# Side-chain choices in a minibinder against UreF

The starting design was an 88-residue helical minibinder that laid its first two helices against a largely helical surface of urease accessory protein UreF 1 from Brucella suis biovar 1.

Starting design: FDSAIEIAERLLGIFERLVAFFERVIARNSTFPEHLKRLVQNFSDHFELFYDAVLEAANDYDVDFSPEFLRRLELVRARMRRARRLIS

Target: MIIITPITNDPTTALLRLMAWLSPVFPVGSFSYSHGLERAVHDGLVVDAAGLQDWLQWLVRRGSGWNDAVLCAESWRCAMKGEDLHEIAELAEALAGSRERHMETMLQGGAFLAAARSWPCEIFDRLPPDCAYPVAVGAVAGGHGVPLAQALAAFLQAFCINLLQASIRLSVTGQSGVTAIMAALEPVLGETAARAALSSMEDLGSATFIADIMAMKHETQHSRLFRS

Modelled complex:
């Protein structure tokens, strides 16, 4: 058994680190990664602030935001317990849904680890230099003793902030719409962070996979109705 | 503009990577924690649901999956069922 002594026991220091690490200006290239938002806008699935809010809520509760939060939480627990991080890193990589998504999460994770080295921690000796972004964030937060629920809430909020900033570039909403959506999502972010803190690896992918299977069936049935 | 075939290809790719991961973890370990057993069981159940949906699409809605896709599908099914047995 390895006993991990938290490096950061002060709540203010933990908050400052989360604010730095998950800031839109942290050099991880977050502005380049849209989690499918660009395609959703192109396909007419997200056309205004209300649709964007609904889409973000789904991503956080059940979609890629949820899966990333579960991976982040498991990485945090592995870091805190001194357990092997390579298995969760392999799993996170396997779950990437496309070549593009795989490249995004791996590049973002590698950049995060490189920048986070400004806060020295033994966790970096236990990680490959590149791993999926949620694994990287969870491991660094756990290695620094940042409380899990706070790390997950900050992670999910940053997830939404990055997509909202992308939505401005895609002309879906303006800055006032972004502010309104962030305020409206606050209960969802808090609730989801609490759920993810209590999650385990068995909570990965369930809603996302079921939703994708139902989407496949819907496409099959819809195509048949319009072929006649 | 995702078609049923495009969605199926994405799902199969993920299941291929997942079963390979399960095989590596099983080969490296002599005992399995309960959360790993549940993970394998859950994704095996999801694969069977996916498998049934592909067969329905092919048989009942005439979706034309390539022979290579169907071969990969059957291979993943066999590997996933083996992984499930091994972690029992």
């Amino acid at each position: 058994m390895i006993i991990i002594t938290p490096i950061t026991n002060d709540p203010t220091t933990a908050l400052l680190r989360l604010m730095a690490w998950l800031s839109p200006v942290f050099p991880v290239g977050s502005f380049s990664y849209s989690h499918g938002l660009e395609r959703a806008v192109h396909d007419g699935l997200v056309v205004d602030a209300a649709g964007l809010q609904d889409w973000l809520q789904w991503l956080v509760r059940r979609g890629s935001g949820w899966n990333d939060a579960v991976l982040c939480a498991e990485s945090w627990r592995c870091a805190m317990k001194g357990e092997d991080l390579h298995e969760i890193a392999e799993l996170a990589e396997a779950l990437a849904g496309s070549r593009e998504r795989h490249m995004e999460t791996m590049l973002q994770g590698g950049a995060f680890l490189a920048a986070a080295r400004s806060w020295p921690c033994e966790i970096f000796d236990r990680l490959p230099p590149d791993c999926a972004y949620p694994v990287a964030v969870g491991a660094v937060a756990g290695g620094h003793g940042v409380p899990l629920a706070q790390a997950l809430a900050a992670f999910l909020q940053a997830f939404c902030i990055n997509l909202l900033q992308a939505s401005i570039r895609l002309s879906v909403t303006g800055q006032s719409g972004v502010t309104a959506i962030m305020a409206a999502l606050e209960p969802v972010l808090g609730e989801t962070a609490a759920r993810a803190a209590l999650s385990s690896m068995e909570d990965l992918g369930s809603a996302t996979f079921i939703a994708d299977i139902m989407a496949m069936k819907h496409e099959t049935q819809h195509s048949r109705l319009f072929r006649s | 503009f995702d078609s049923a075939i495009e969605i199926a290809e994405r799902l199969l790719g993920i299941f291929e990577r997942l079963v390979a991961f399960f095989e590596r973890v099983i080969a490296r370990n002599s005992t399995f924690p309960e959360h790993l057993k549940r993970l394998v069981q859950n994704f095996s159940d999801h694969f069977e649901l996916f498998y049934d949906a592909v067969l329905e699409a092919a048989n009942d809605y005439d979706v034309d999956f390539s022979p290579e896709f169907l071969r990969r599908l059957e291979l993943v099914r066999a590997r996933m069922r083996r992984a499930r047995r091994l972690i029992s």

At the center, binder Leu11, Ile14, Phe15, Leu18 and Phe43 surrounded target Phe209, while Leu49 and Phe50 covered target Ile213. Around them, binder Arg17 hydrogen-bonded to the target backbone, and other arginines paired with target glutamates. All structures and changes in binding described here were computed, not measured.

Each variant was compared with the baseline, the best design up to that point.

## Variant 1

Ile14Trp + Val63Tyr was predicted to weaken binding. In helix 1, Ile14 had touched target Gly97 and Phe209; tryptophan added hydrogen bonds to the target backbone at Ala94 through Ala96. Loop residue Tyr63 bonded to target Thr220 and Arg224. However, the binder shifted and lost contacts elsewhere, suggesting that the extra bulk fitted poorly.

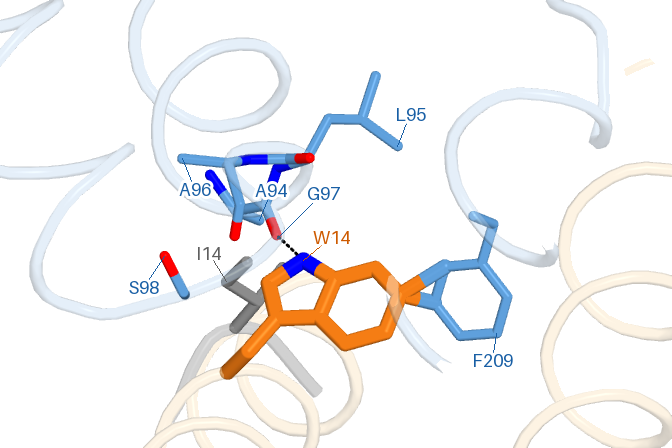
Ile14Trp near target Ala94 to Ser98 and Phe209, with the old side chain gray, the new one orange and target residues blue. Throughout, dashed lines are the polar contacts of just the one model drawn; the description keeps to bonds found in a majority of the models.

## Variant 2

Arg17Ile + Asn42Arg + His46Tyr also weakened predicted binding. The original side chains had hydrogen-bonded to the target: Arg17 to Ala94 and Ala96, Asn42 to Glu202, and His46 to Ser206. The variant could not be placed reliably, so its contacts offered no explanation.

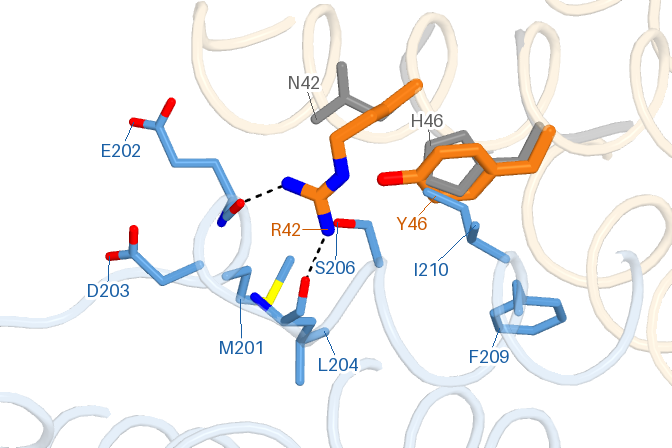
His46Tyr and Asn42Arg near target Glu202, Ser206 and Phe209.

## Variant 3

Weaker binding was predicted for Arg17Met + Tyr61Leu. Methionine still touched target Ala94 but could not donate arginine's hydrogen bonds, a plausible cost. Leu61, ending helix 2, kept tyrosine's partners and added a backbone hydrogen bond with target Arg227.

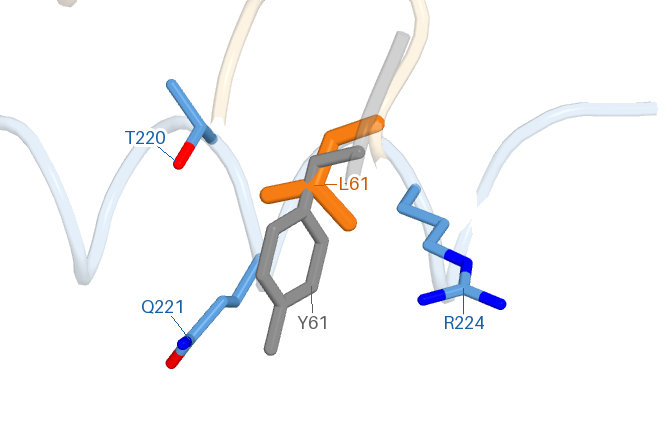
Tyr61Leu beside target Thr220, Gln221 and Arg224.

## Variant 4

Leu18Ile + Gln41Arg + His46Leu left predicted binding about the same, and the baseline stood. Ile18 kept target Leu95 but lost Phe209, while position 41 had no lasting partner either way. In helix 2, Leu46 traded the hydrogen bond to target Ser206 for nonpolar contact with Phe209 and Ile210, perhaps balancing the losses.

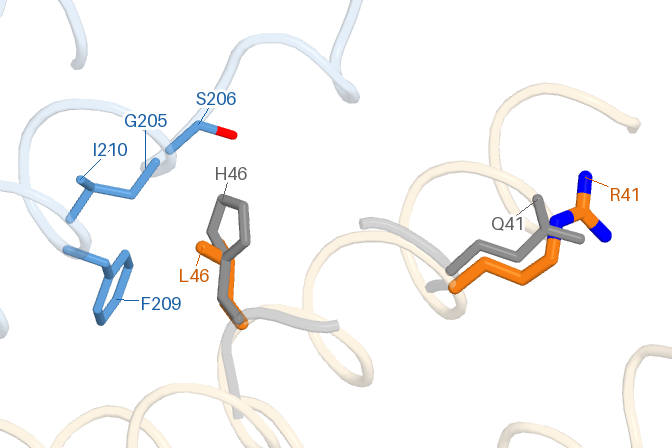
His46Leu and Gln41Arg with target Ser206, Phe209 and Ile210.

## Variant 5

Val25Tyr + Asn42Tyr + Asp60Gln was expected to weaken binding. Positions 25 and 60 kept their neighbors, but the hydrogen bonding of position 42, in helix 2, moved from target Glu202 to Leu204 and Ser206. Binder Phe15 and Leu18 lost target Phe209, hinting that added bulk disturbed the hydrophobic center.

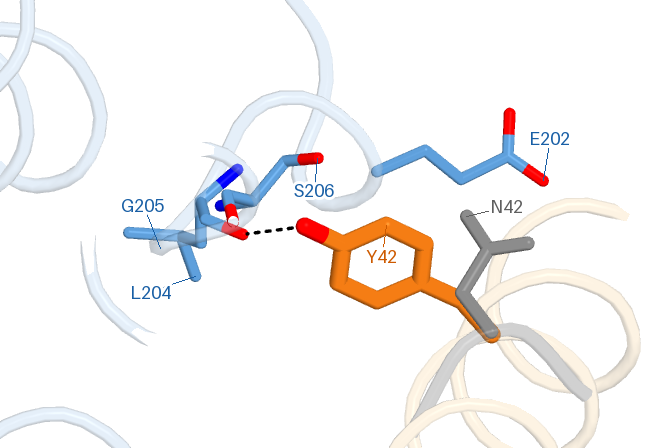
Asn42Tyr near target Glu202, Leu204 and Ser206.

## Variant 6

His35Pro + Leu49Phe was predicted to strengthen binding and became the baseline. Early in helix 2, where proline is often tolerated, Pro35 touched target Ser200 in place of Met201. Phe49 kept leucine's contact with target Ile213 and reached Met214. Wider hydrophobic coverage may have helped, though neither mutation was tested alone.

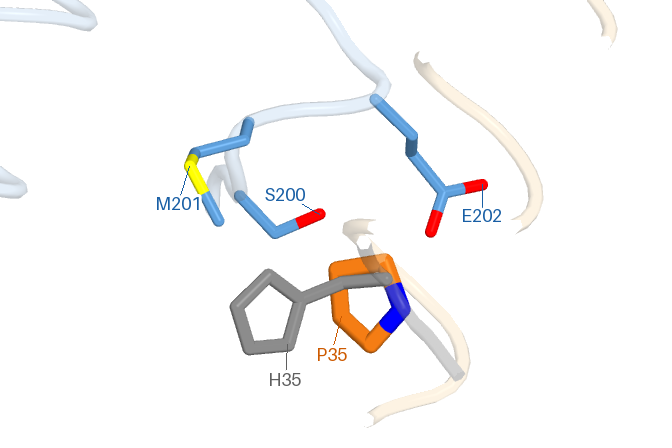
His35Pro beside target Ser200, Met201 and Glu202.

## Variant 7

With Ile14Tyr + Phe50Met, predicted binding weakened. Tyr14 gained a hydrogen bond to the backbone of target Gly97, but binder Arg17 lost its bond to target Ala94. In helix 2, Met50 retained target Ile213 and gave up Met216. Crowding at one site or thinner coverage at the other could have been responsible.

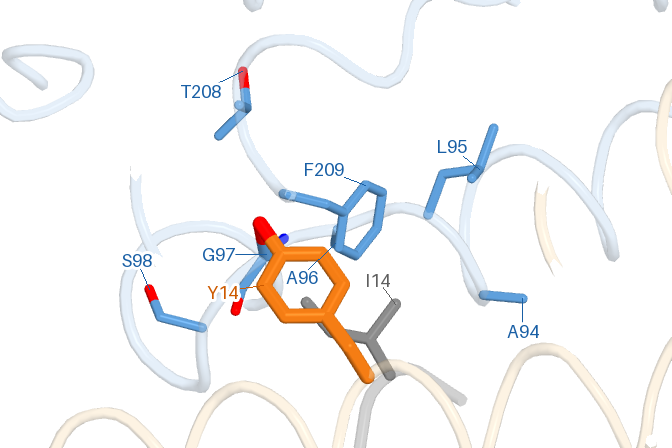
Ile14Tyr near target Leu95, Ala96, Gly97 and Phe209.

## Variant 8

Asp2Lys + Arg17Tyr + Arg24Asn was predicted to weaken binding greatly. Lys2 brought a positive charge close to target Arg39 from a loop position that had been free in the baseline. In helix 1, Tyr17 lost arginine's bonds to the target backbone, and Asn24 lost the salt bridge to target Glu90. All three plausibly worsened the polar match.

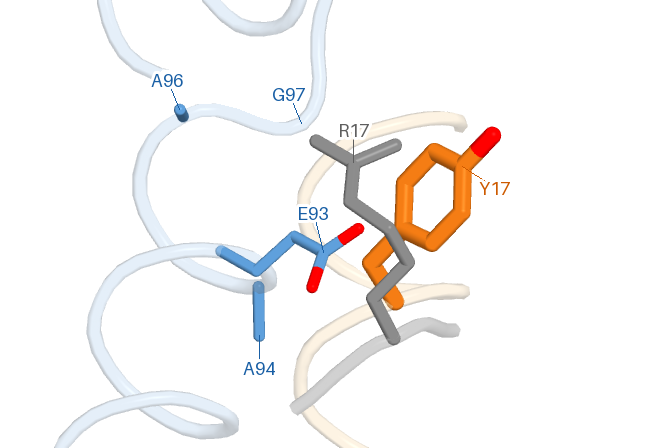
Arg17Tyr beside target Ala94, Ala96 and Gly97.

## Variant 9

Ala4Pro + Glu6Gln strengthened predicted binding, and both mutations were carried forward. Near the start of helix 1, Pro4 added target Glu219 to alanine's contact with Thr220. Position 6 stayed off the target. Proline may have steadied the helix entrance, but removing the glutamate's charge could also have mattered.

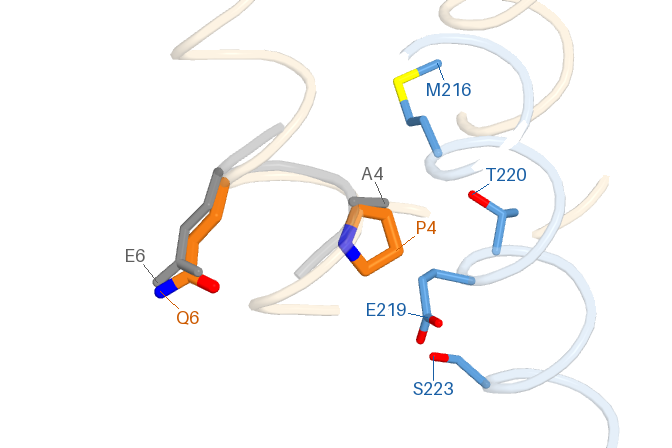
Ala4Pro and Glu6Gln with target Glu219 and Thr220.

## Variant 10

Much weaker binding was computed for Arg17Trp + Phe49Met. Tryptophan lay against target Ala94 and His102 without arginine's backbone bonds, and Met49 no longer reached target Met214. As with methionine and tyrosine at position 17, surface contact seemed a poor substitute for hydrogen bonding.

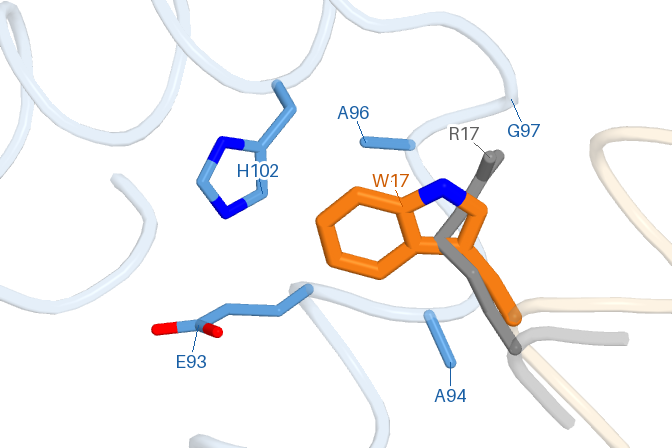
Arg17Trp near target Ala94, Ala96 and His102.

## Variant 11

Phe1Ser + Asn29His + Phe43Ile was predicted to strengthen binding greatly, making it the new baseline. Terminal Ser1 only grazed the target, while loop residue His29 kept asparagine's hydrogen bond to target Glu87 and also rested against it. In helix 2, Ile43 dropped target Leu204 and Gly205 but held Phe209, which binder Leu18 regained. The center may have fitted better, although these modest changes did not fully explain so large a gain.

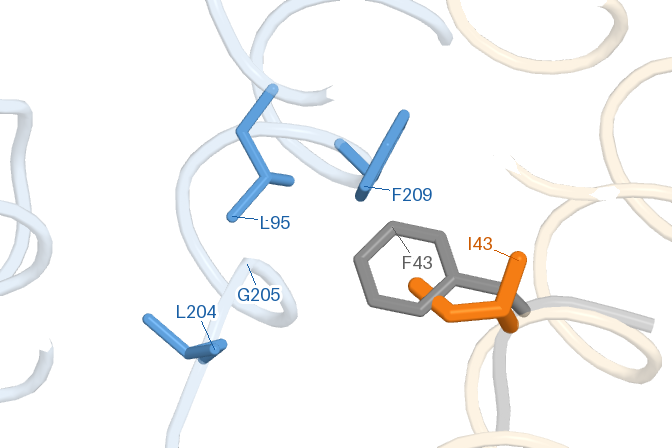
Phe43Ile among target Leu95, Leu204, Gly205 and Phe209.

## Variant 12

Ile14Gln + Arg38Lys made little difference to predicted binding and was not kept. Gln14 stayed on target Phe209 and bonded to the backbone of Leu95, whereas Lys38, in helix 2, lost the salt bridge to target Glu202. Glutamine may have been easier to accommodate than the aromatic rings tried there.

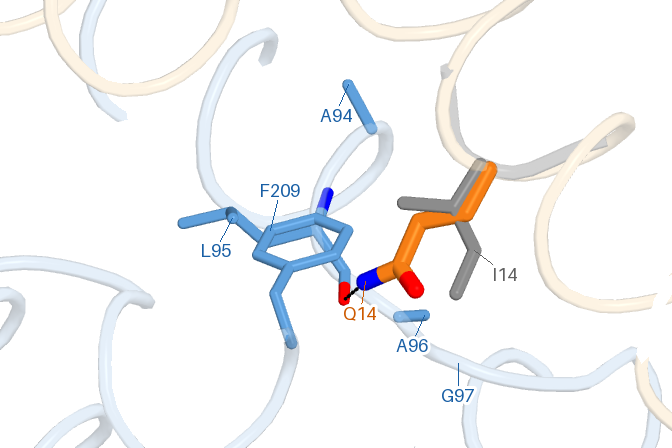
Ile14Gln near target Leu95, Gly97 and Phe209.

## Variant 13

Predicted binding held steady with His46Leu + Arg81Lys, so the baseline remained. Leucine covered the same target residues as histidine, without the hydrogen bond to Ser206, again suggesting that this bond was dispensable. Position 81, in helix 3, did not engage the target.

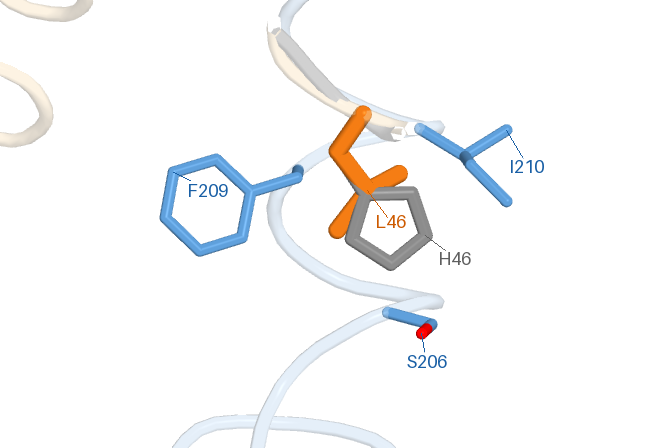
His46Leu beside target Ser206, Phe209 and Ile210.

## Variant 14

Leu39Phe + Phe49Ile, both in helix 2, was roughly neutral for predicted binding and was set aside. Phe39 added target Glu202 and Leu204 to leucine's contacts with Leu91 and Met201, while Ile49 lost target Met214. The two effects may have cancelled.

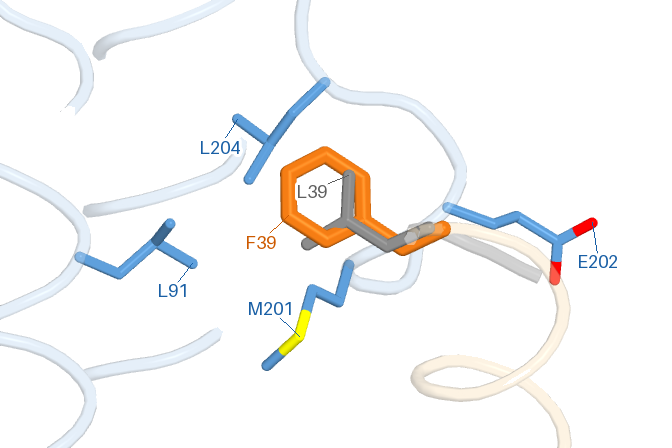
Leu39Phe among target Leu91, Met201, Glu202 and Leu204.

## Variant 15

No clear change in binding was predicted for Ile7Leu + Ala53Gln, which was not retained. In helix 1, Leu7 preserved contact with target Ala215, Met216 and Glu219. In helix 2, Gln53 reached target Ile213 and hydrogen-bonded to Lys217, which alanine had simply touched, without evident net benefit.

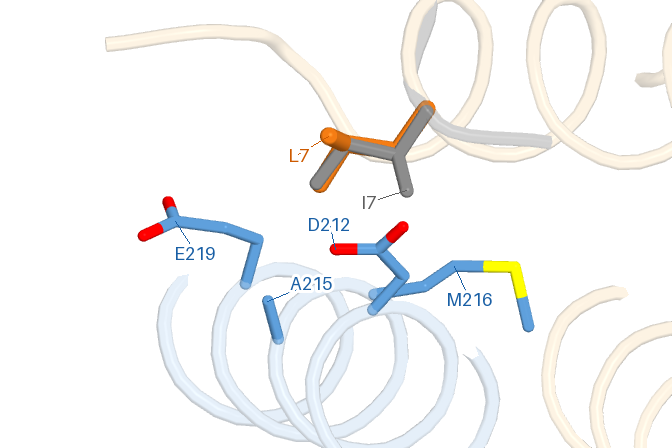
Ile7Leu near target Ala215, Met216 and Glu219.

## Variant 16

Pro4Asn + Phe21His + Arg28Lys, all in helix 1, was predicted to weaken binding. Asn4 exchanged proline's packing for a hydrogen bond to target Thr220, His21 added one to target Glu90, and Lys28 paired with target Asp84 and Glu87 instead of Glu87 and Glu90. The new bonds may not have repaid the loss of nonpolar surface.

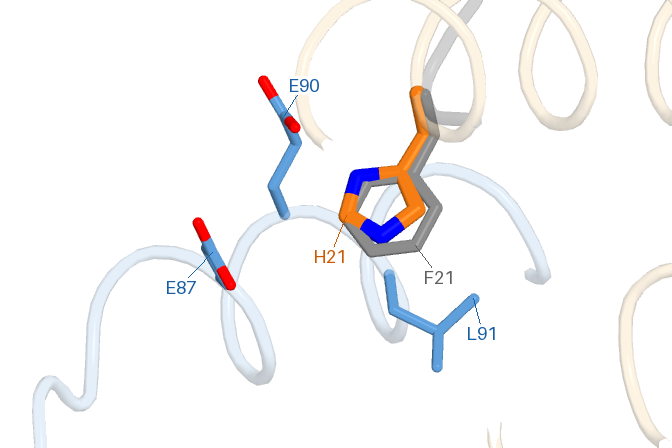
Phe21His beside target Glu87, Glu90 and Leu91.

## Variant 17

For Arg24His + His46Phe, modelled binding weakened. The shorter His24 lost the salt bridge to target Glu90, and Phe46 kept histidine's neighbors without bonding to target Ser206. Since leucine had been tolerated at 46, the lost bridge or the larger ring seemed likelier causes than the missing hydrogen bond.

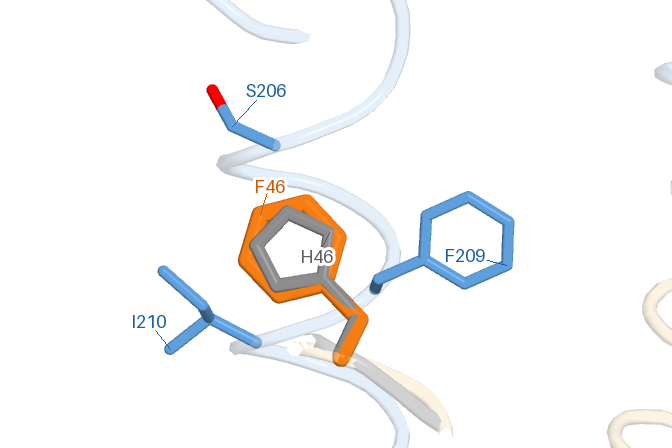
His46Phe near target Ser206, Phe209 and Ile210.

## Variant 18

Val25Glu + Leu39Tyr sharply weakened predicted binding. Val25, in helix 1, had sat near target Glu87, and Leu39 against target Leu91 and Met201. No dependable arrangement emerged for the variant, so charge repulsion at 25 and a buried hydroxyl at 39, where phenylalanine had been tolerated, remained conjectures.

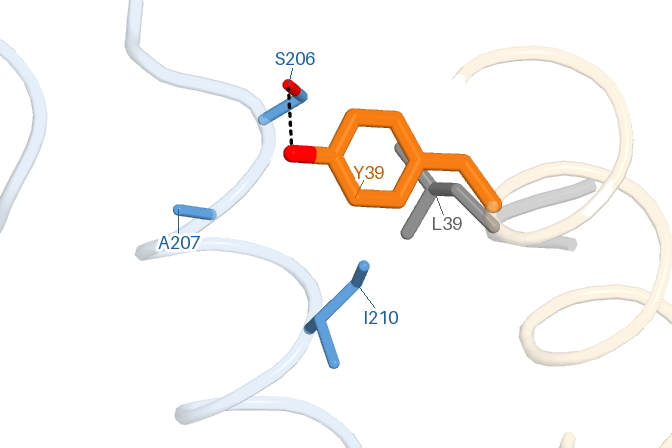
Leu39Tyr, with the old binder laid onto the new pose, and target Ser206, Ala207 and Ile210.

## Variant 19

Asp2Glu + Pro4Ala + Asp62Gly left predicted binding essentially unchanged and was not adopted. Loop positions 2 and 62 lost their salt bridges to target Arg39 and Arg224, and Ala4 kept target Glu219 but not Thr220. These peripheral contacts appeared to contribute little.

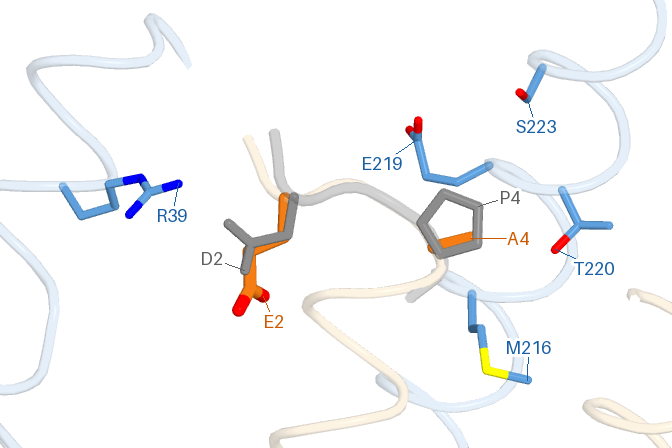
Pro4Ala and Asp2Glu with target Arg39, Glu219 and Thr220.

## The best design and what the target wants

Variant 11 was the best overall, with far stronger predicted binding than the start. It carried Phe1Ser + Ala4Pro + Glu6Gln + Asn29His + His35Pro + Phe43Ile + Leu49Phe.

Final design: SDSPIQIAERLLGIFERLVAFFERVIARHSTFPEPLKRLVQNISDHFEFFYDAVLEAANDYDVDFSPEFLRRLELVRARMRRARRLIS

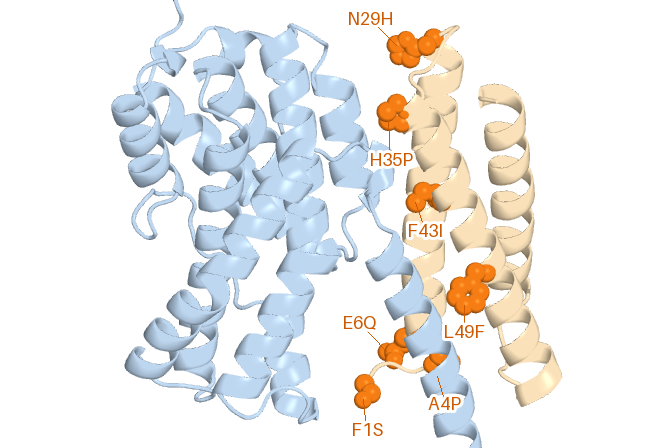
The final complex, with the target pale blue, the binder pale orange and side chains that differ from the start as orange spheres.

The predictions favored a hydrophobic center, with binder Leu11, Ile14, Phe15, Leu18 and Ile43 around target Phe209, and binder Phe49 and Phe50 across target Ile213, Met214 and Met216. Beside it, they favored Arg17 bonding to the target backbone, and Phe21, Arg24, Arg28 and His29 facing target Glu87 and Glu90. Prolines at 4 and 35 accompanied gains, although Pro4 later seemed replaceable. Binder position 46 accepted histidine or leucine, and position 39 leucine or phenylalanine.

Because mutations came in groups, each preference is an inference. With that caution, the predictions argued against replacing binder Arg17 or Arg24, putting large aromatic rings at 14, 42 or 46, and placing like charges opposite one another. They favored preserving the central fit over adding hydrogen bonds at its expense.